Fitting a nanobody to the loops of an archaeal RidA protein

A site built mostly from loops poses two chemical problems at once: its nonpolar side chains need covering, and its exposed backbone needs hydrogen-bond partners wherever water is displaced. The target here, an archaeal RidA family protein, offers such a site, with loops rich in glycine and proline beside a stretch of helix.

Target sequence: MKKEAVKTGPAPLGLPFSPAVRFGELLFVSGQGPIDKSGKVILGDITTQTKATLENLKRILEAAGSNMDCVLQTTVYLRDLAEYSGMNEAYSSFFHDPKPARTTVQAGNLLFGMKVEVQGIAYVPEKQKQ

Starting nanobody: QVQLVESGGGMVQPGGSLRLSCAASGFDFENFYMSWVRRAPGKGPEWVSIIYGGFNLINYADSVKGRFTISRDNAKNTLYLQMNSLKPEDTALYYCAAELMPYGFDHWGQGTQVTVSS

Predicted complex (target, then binder):
Amino acid sequence: MKKEAVKTGPAPLGLPFSPAVRFGELLFVSGQGPIDKSGKVILGDITTQTKATLENLKRILEAAGSNMDCVLQTTVYLRDLAEYSGMNEAYSSFFHDPKPARTTVQAGNLLFGMKVEVQGIAYVPEKQKQ
Amino acid sequence: QVQLVESGGGMVQPGGSLRLSCAASGFDFENFYMSWVRRAPGKGPEWVSIIYGGFNLINYADSVKGRFTISRDNAKNTLYLQMNSLKPEDTALYYCAAELMPYGFDHWGQGTQVTVSS
Repeated sequence: MKKEAVKTGPAPLGLPFSPAVRFGELLFVSGQGPIDKSGKVILGDITTQTKATLENLKRILEAAGSNMDCVLQTTVYLRDLAEYSGMNEAYSSFFHDPKPARTTVQAGNLLFGMKVEVQGIAYVPEKQKQ
Repeated sequence: QVQLVESGGGMVQPGGSLRLSCAASGFDFENFYMSWVRRAPGKGPEWVSIIYGGFNLINYADSVKGRFTISRDNAKNTLYLQMNSLKPEDTALYYCAAELMPYGFDHWGQGTQVTVSS
């Protein structure tokens, strides 16, 4: 069994990292942030940025044949821990029971001036019968 | 809206040269990894080269190393591929592609055809 990069487009582009890596049933997703498809940071408060971040996580999971209900663990990086409650408000609507394990920490800095970044570990469910 | 438009393709004899261009708009060009990918007749896509804003990371597929040179002009939002010592096996549709970090947002042009006659 070998690790495989998740395809997010028609072909690999030579990047020094993968958007996500699958090994067996496990899926390791690179940190997601509040970035739109044009590469622009979605401006707004922590609630807005957390929603945008988790929508991007959802998109990568679904591209890999997974989904938000398959998330086992999240790591939440906040630029400012004072915004923990606002992050929780947005975050809580994205997961059903049982909730993923979670770590939340303050980062020294985040790329592009982002308020939040979220990494995920998930499983890929068995294919559904036709 | 994001646009990538390739140009500079054409027919050339073996040993010849071509310079491809890719005009980019609708995104912060210097923040994206920019790549060339080619698709030969009847084959899947093959990555050719990548450059990151400001030229700090440049890499090539082994098949083109030493013959092709990738570059970019951030002031003009343009990506280039200088192709020298062209071979018949370089015949392909060449695509310009962009990706922002690991977010899975990738954008592709329509391609420009390069034909190297044997």

All structures and binding effects are computed rather than measured, and may be mistaken. Residues are numbered sequentially along each chain, not by an antibody scheme. Each step mutates the current lead, initially the starting nanobody.

Step 1 combines Ile50Gln and Tyr103Arg. Ile50, in CDR2, rests against target Gly14 and Leu15. Tyr103, in CDR3, covers target Gln32, Gly33 and Ile35, and its backbone hydrogen-bonds to Arg59. Introduce both mutations and the prediction is a steep decline in binding. No reliable bound arrangement emerges, so the cause is uncertain, though polar replacements may suit these packed positions poorly.

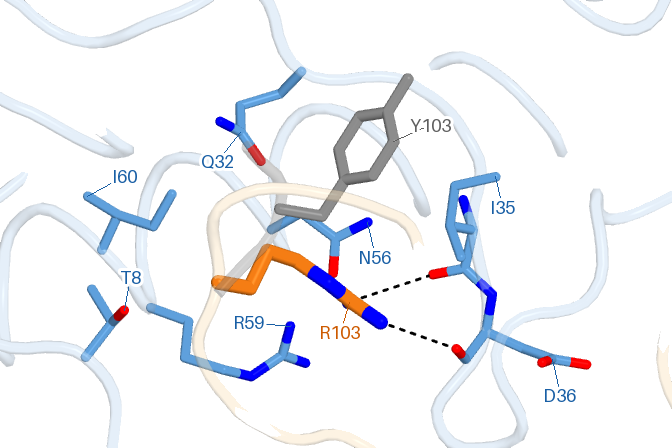
Tyr103Arg, with the old side chain gray, the new one orange, and target residues including Gln32, Ile35 and Arg59 blue. These views use one predicted model apiece and draw its polar contacts as dashes; the text follows the consensus of the predictions, so the two can differ.

Step 2 pairs Phe32Asp with Asp106Gly. Phe32, in CDR1, lies on target Ser38 and Gly39, while Asp106, in CDR3, only grazes Thr8, Gly9, Pro10 and Leu13. In this variant, the modelled interaction is greatly weakened. Its placement is uncertain; losing the ring or loosening CDR3 with glycine could be responsible.

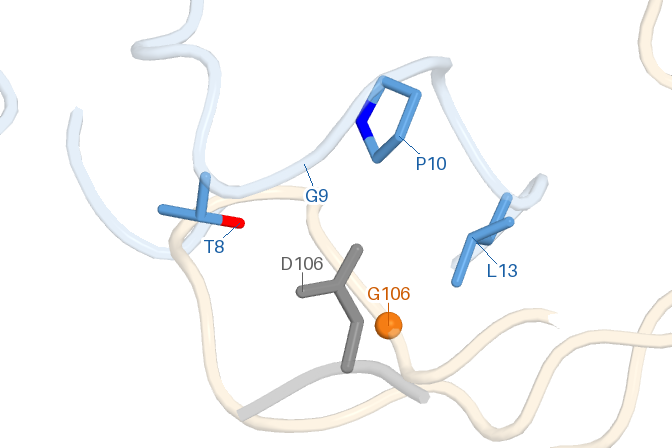
Asp106Gly, overlaid on the lead's pose, near target Thr8, Gly9, Pro10 and Leu13.

Step 3 makes Tyr33Leu in CDR1 and Ala97Ser in CDR3. Tyr33 spans target Leu15, Pro16 and Phe17, and Ala97 meets Leu13. Relative to the current lead, the pair is likely very detrimental to binding. The new contacts cannot be trusted, but a smaller side chain and an added hydroxyl may cover this hydrophobic loop less well.

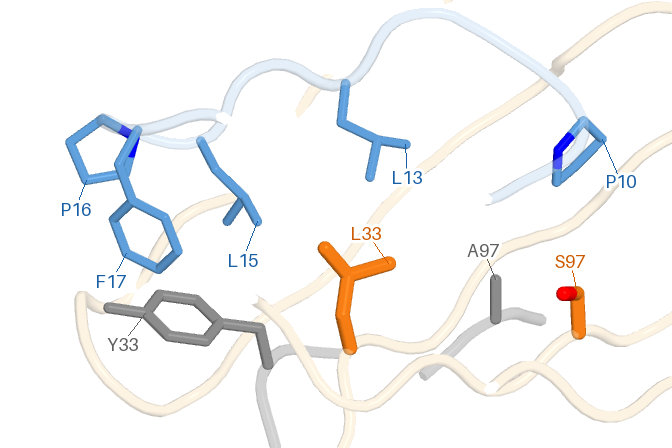
Tyr33Leu and Ala97Ser beside target Leu13, Leu15, Pro16 and Phe17.

Step 4 applies Tyr33Asp and Tyr103Arg, replacing the rings that touch target Pro16 and Ile35, respectively. Given these mutations, the variant is expected to fall short of the current lead. No dependable complex results. Burying charges is plausibly costly, though why this decline is milder than the preceding ones is unexplained.

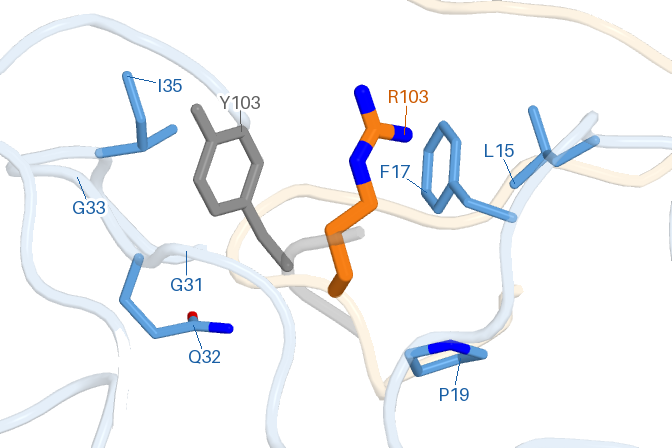
Tyr103Arg with target Phe17, Gln32, Gly33 and Ile35.

Step 5 joins Met101Tyr and Tyr103Val in CDR3, where the methionine touches target Phe17 and the tyrosine covers Gln32, Gly33 and Ile35. The predicted verdict is no real gain or loss, and the lead stays. Tyr101 hydrogen-bonds to target Glu117, Val103 meets target Ile35 and Asn56, and binder Glu99 loses contact with target Leu13. A ring at 103 thus seems dispensable here, although the new bond may mask a cost.

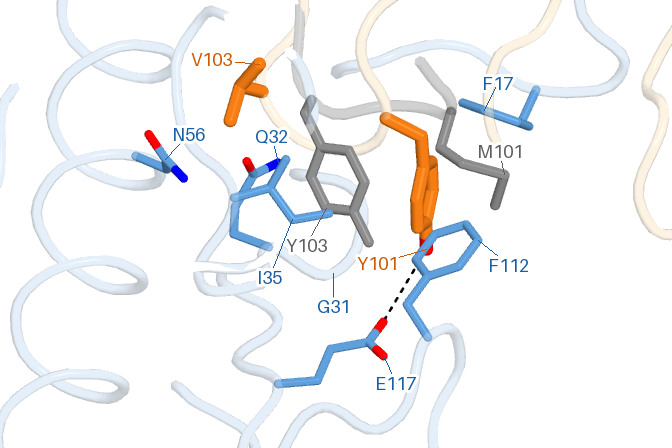
Met101Tyr and Tyr103Val among target Phe17, Ile35, Asn56 and Glu117.

Step 6 uses Tyr33Ile and Tyr103Leu, placing aliphatic groups where rings meet the target loops around Pro16 and Ile35. Against the target, this variant is predicted to perform far worse than the current lead. It finds no convincing orientation. Since position 103 accepted valine in another pairing, suspicion falls on position 33, where hydrophobicity alone may be insufficient.

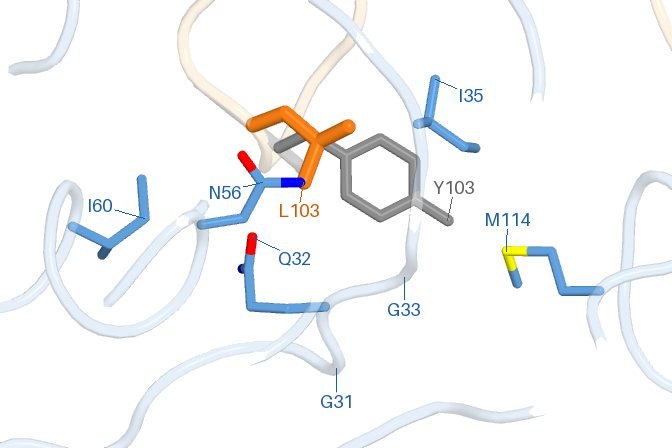
Tyr103Leu near target Gln32, Ile35, Asn56 and Met114.

Step 7 brings in Tyr33Met and Ile50Met, at positions that together cover target Gly14 through Phe17. Make these mutations and what follows is a large drop in computed binding. The bound geometry is unresolved, but flexible methionines may cradle this loop less well than a rigid ring and a branched chain.

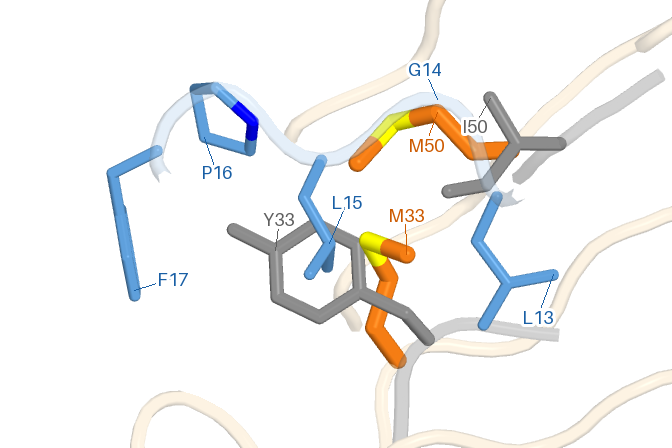
Tyr33Met and Ile50Met along target Leu13 through Phe17.

Step 8 is Asp106Tyr alone, changing the residue that skims target Thr8, Gly9, Pro10 and Leu13. In this variant, the predicted interaction is greatly strengthened, and it becomes the current lead. Tyr106 lies against all four residues and Ala11, whose backbone it hydrogen-bonds. Binder Val37, Tyr103 and Phe105 gain contacts with target Ala11, Met114 and Ile35, respectively, while binder Glu99 and Trp108 give up some packing. The benefit probably comes from exchanging a poorly engaged charge for a neutral group that can bond to the loop.

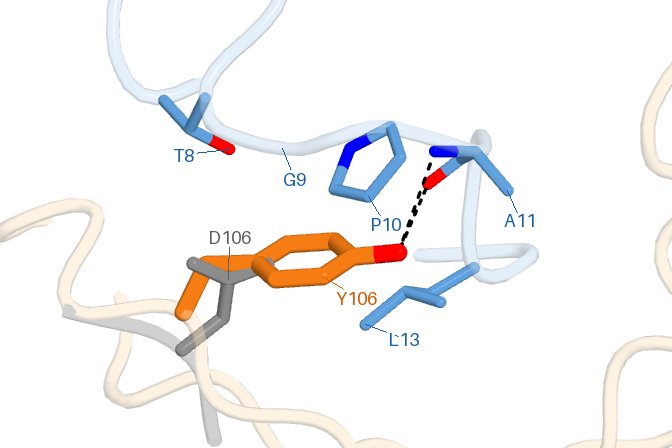
Asp106Tyr beside target Thr8, Gly9, Pro10, Ala11 and Leu13.

Step 9 couples Met101Gly with Tyr106Val. In the current lead, Met101 touches target Leu15, Phe17, Ser18 and Pro19, and Tyr106 holds the contacts just described. The combination is likely very harmful to binding. Gly101 makes no lasting contact, Val106 reaches only target Leu13, and binder Glu99 loses a hydrogen bond to target Thr8. Lost packing and lost hydrogen bonds may both contribute.

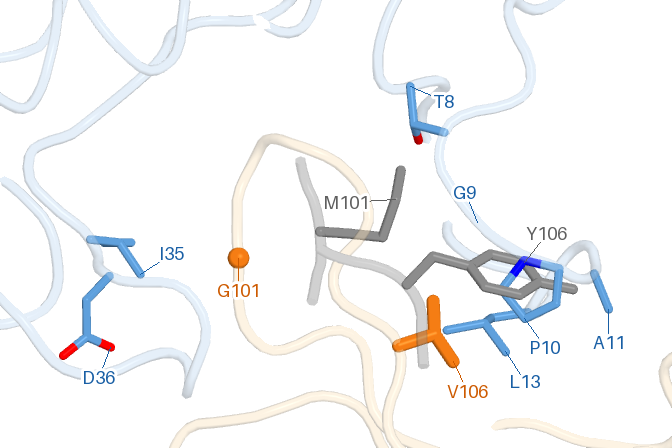
Tyr106Val and Met101Gly with target Thr8, Ala11, Leu13 and Ile35.

Step 10 tries Tyr33Leu and Tyr103Asn. Tyr33 now rests on target Leu15 and Pro16, and Tyr103 on Gln32, Ile35 and Met114. With these mutations, the variant is expected to fall far below the current lead. It has no well-defined placement, like every earlier variant lacking Tyr33, which suggests that this ring helps seat the nanobody.

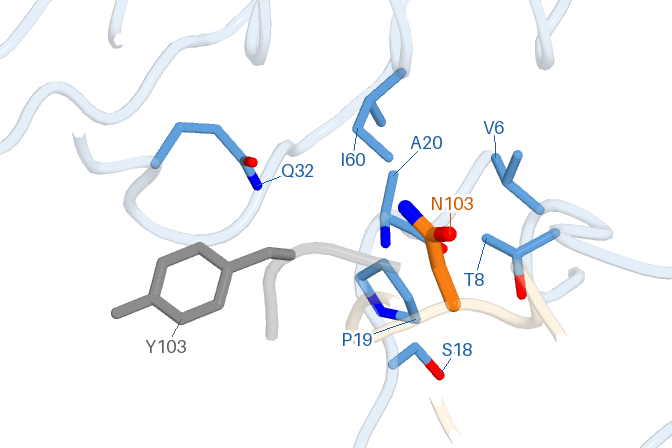
Tyr103Asn, superimposed on the lead's pose, near target Thr8, Pro19, Gln32 and Ile60.

Step 11 introduces Asp28Val in CDR1 and Leu57Tyr in CDR2. Asp28 shares a backbone-to-backbone hydrogen bond with target Ser38, and Leu57 leans on Pro16. This variant is one to keep: it is predicted to bind better, and both mutations carry forward. Val28 retains the bond and adds packing against target Gly39 and Lys40, while binder Leu100 also meets Gly39. Tyr57 stays on target Pro16 and bonds to the Gly14 backbone. Fuller coverage of either loop could explain the gain.

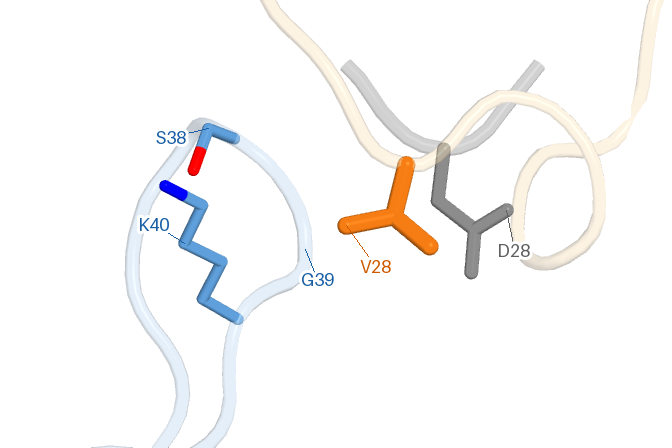
Asp28Val beside target Ser38, Gly39 and Lys40.

Step 12 combines Pro102Ala and Tyr106Asn in CDR3. Pro102 touches target Phe17 and Ser30 and bonds through its backbone to Gln32; Tyr106 lines the loop around target Pro10. Against the target, this variant is predicted to outperform the current lead, and replaces it. Ala102 keeps the Phe17 contact and the Gln32 bond, while Asn106 bonds to the backbone of target Thr8. Binder Tyr33, Met101 and Trp108 gain packing on target Phe17, Phe112 and Leu13, respectively, although binder Tyr57 and Glu99 lose hydrogen bonds. The smaller residues may let their neighbors settle, and a neutral hydrogen-bonding group at 106 may matter more than a ring. Neither mutation can be credited alone.

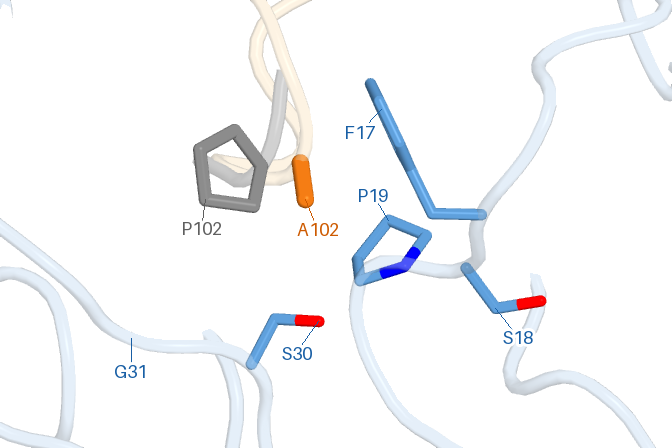
Pro102Ala near target Phe17, Pro19 and Ser30.

Step 13 makes Phe32Gly and Tyr57Arg, replacing one ring on target Ser38 and Gly39 and another on Pro16. Introduce these and the result is a sharp decline in predicted binding. No trustworthy complex shows why, but both variants lacking Phe32 fare badly, hinting that its flat face suits that target turn.

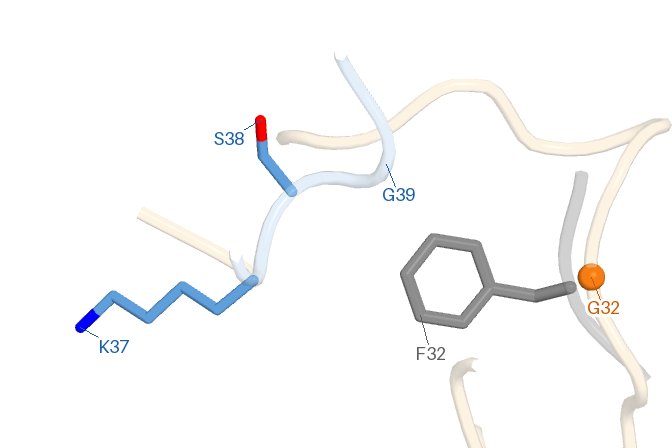
Phe32Gly, overlaid on the lead's pose, beside target Lys37, Ser38 and Gly39.

Step 14 is Gly104Tyr, at a CDR3 position in faint contact with target Thr8, Pro19, Arg59 and Ile60. In this variant, the computed interaction is much weaker. Tyr104 presses against target Thr8, Arg59, Ile60 and Ala63 and bonds through its backbone to Arg59, while binder Tyr103 leaves target Met114. The added contacts do not explain the decline; perhaps CDR3 needs glycine's small size or backbone freedom.

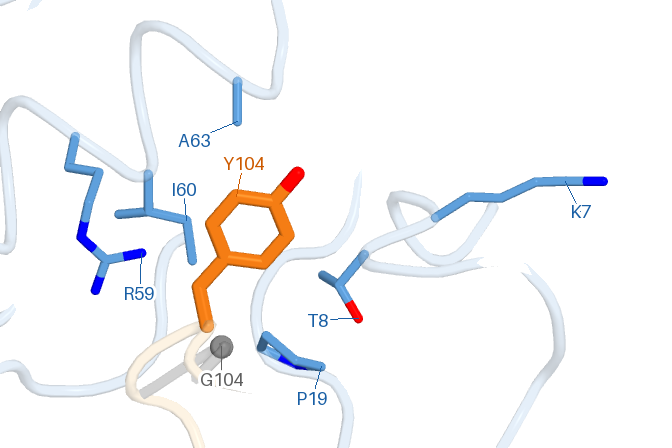
Gly104Tyr among target Thr8, Arg59, Ile60 and Ala63.

Step 15 is Phe105Gln, changing a CDR3 ring set against target Asp36, Lys37, Asn56 and Arg59. Relative to the current lead, it is likely detrimental to binding. Gln105 merely brushes these residues, and binder Val28 and Tyr103 lose target Gly39 and Met114, respectively. Although the patch looks polar, the long carbon chains of lysine and arginine probably make a good bed for a ring.

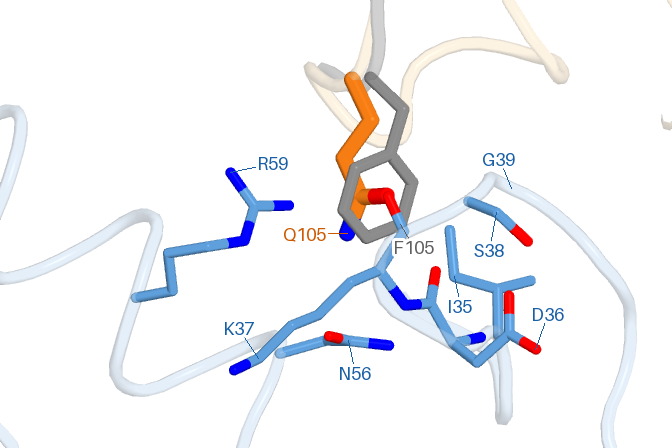
Phe105Gln with target Asp36, Lys37, Asn56 and Arg59.

The best design of the series is the lead from step 12, carrying Asp28Val, Leu57Tyr, Pro102Ala and Asp106Asn relative to the start. It is predicted to bind far better than the starting nanobody, through a confidently modelled interface.

Final sequence: QVQLVESGGGMVQPGGSLRLSCAASGFVFENFYMSWVRRAPGKGPEWVSIIYGGFNYINYADSVKGRFTISRDNAKNTLYLQMNSLKPEDTALYYCAAELMAYGFNHWGQGTQVTVSS

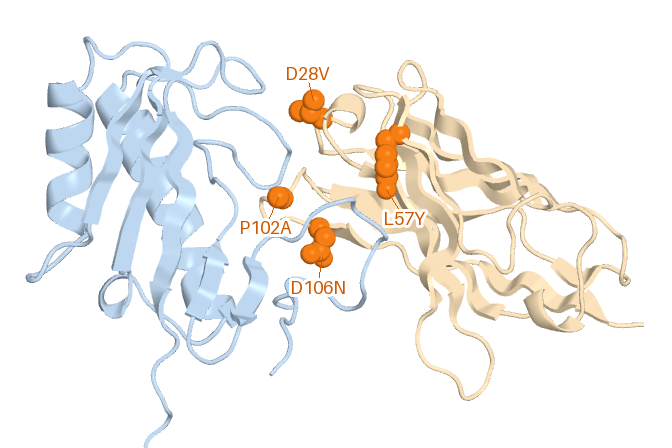
The whole final complex, with the target pale blue, the binder pale orange and side chains that differ from the start as orange spheres.

The predictions favor a binder that covers the target loop from Pro10 to Phe17 with aromatic and branched side chains, namely Tyr33, Trp47, Ile50, Tyr57 and Trp108, while binder Ser35 and Trp47 bond to its backbone. They favor Val28 and Phe32 on the target's Gly39 turn, and Phe105 between target Lys37 and Arg59. Elsewhere in CDR3, they prefer a substantial side chain at 101, nonpolar surface at 103, glycine at 104 and a neutral hydrogen-bonding residue at 106, best of all asparagine paired with Ala102. Single mutations argue against tyrosine at 104, glutamine at 105 and aspartate at 106. Paired mutations warn, less directly, against replacing Phe32, Tyr33 or Ile50, or putting arginine or asparagine at 103.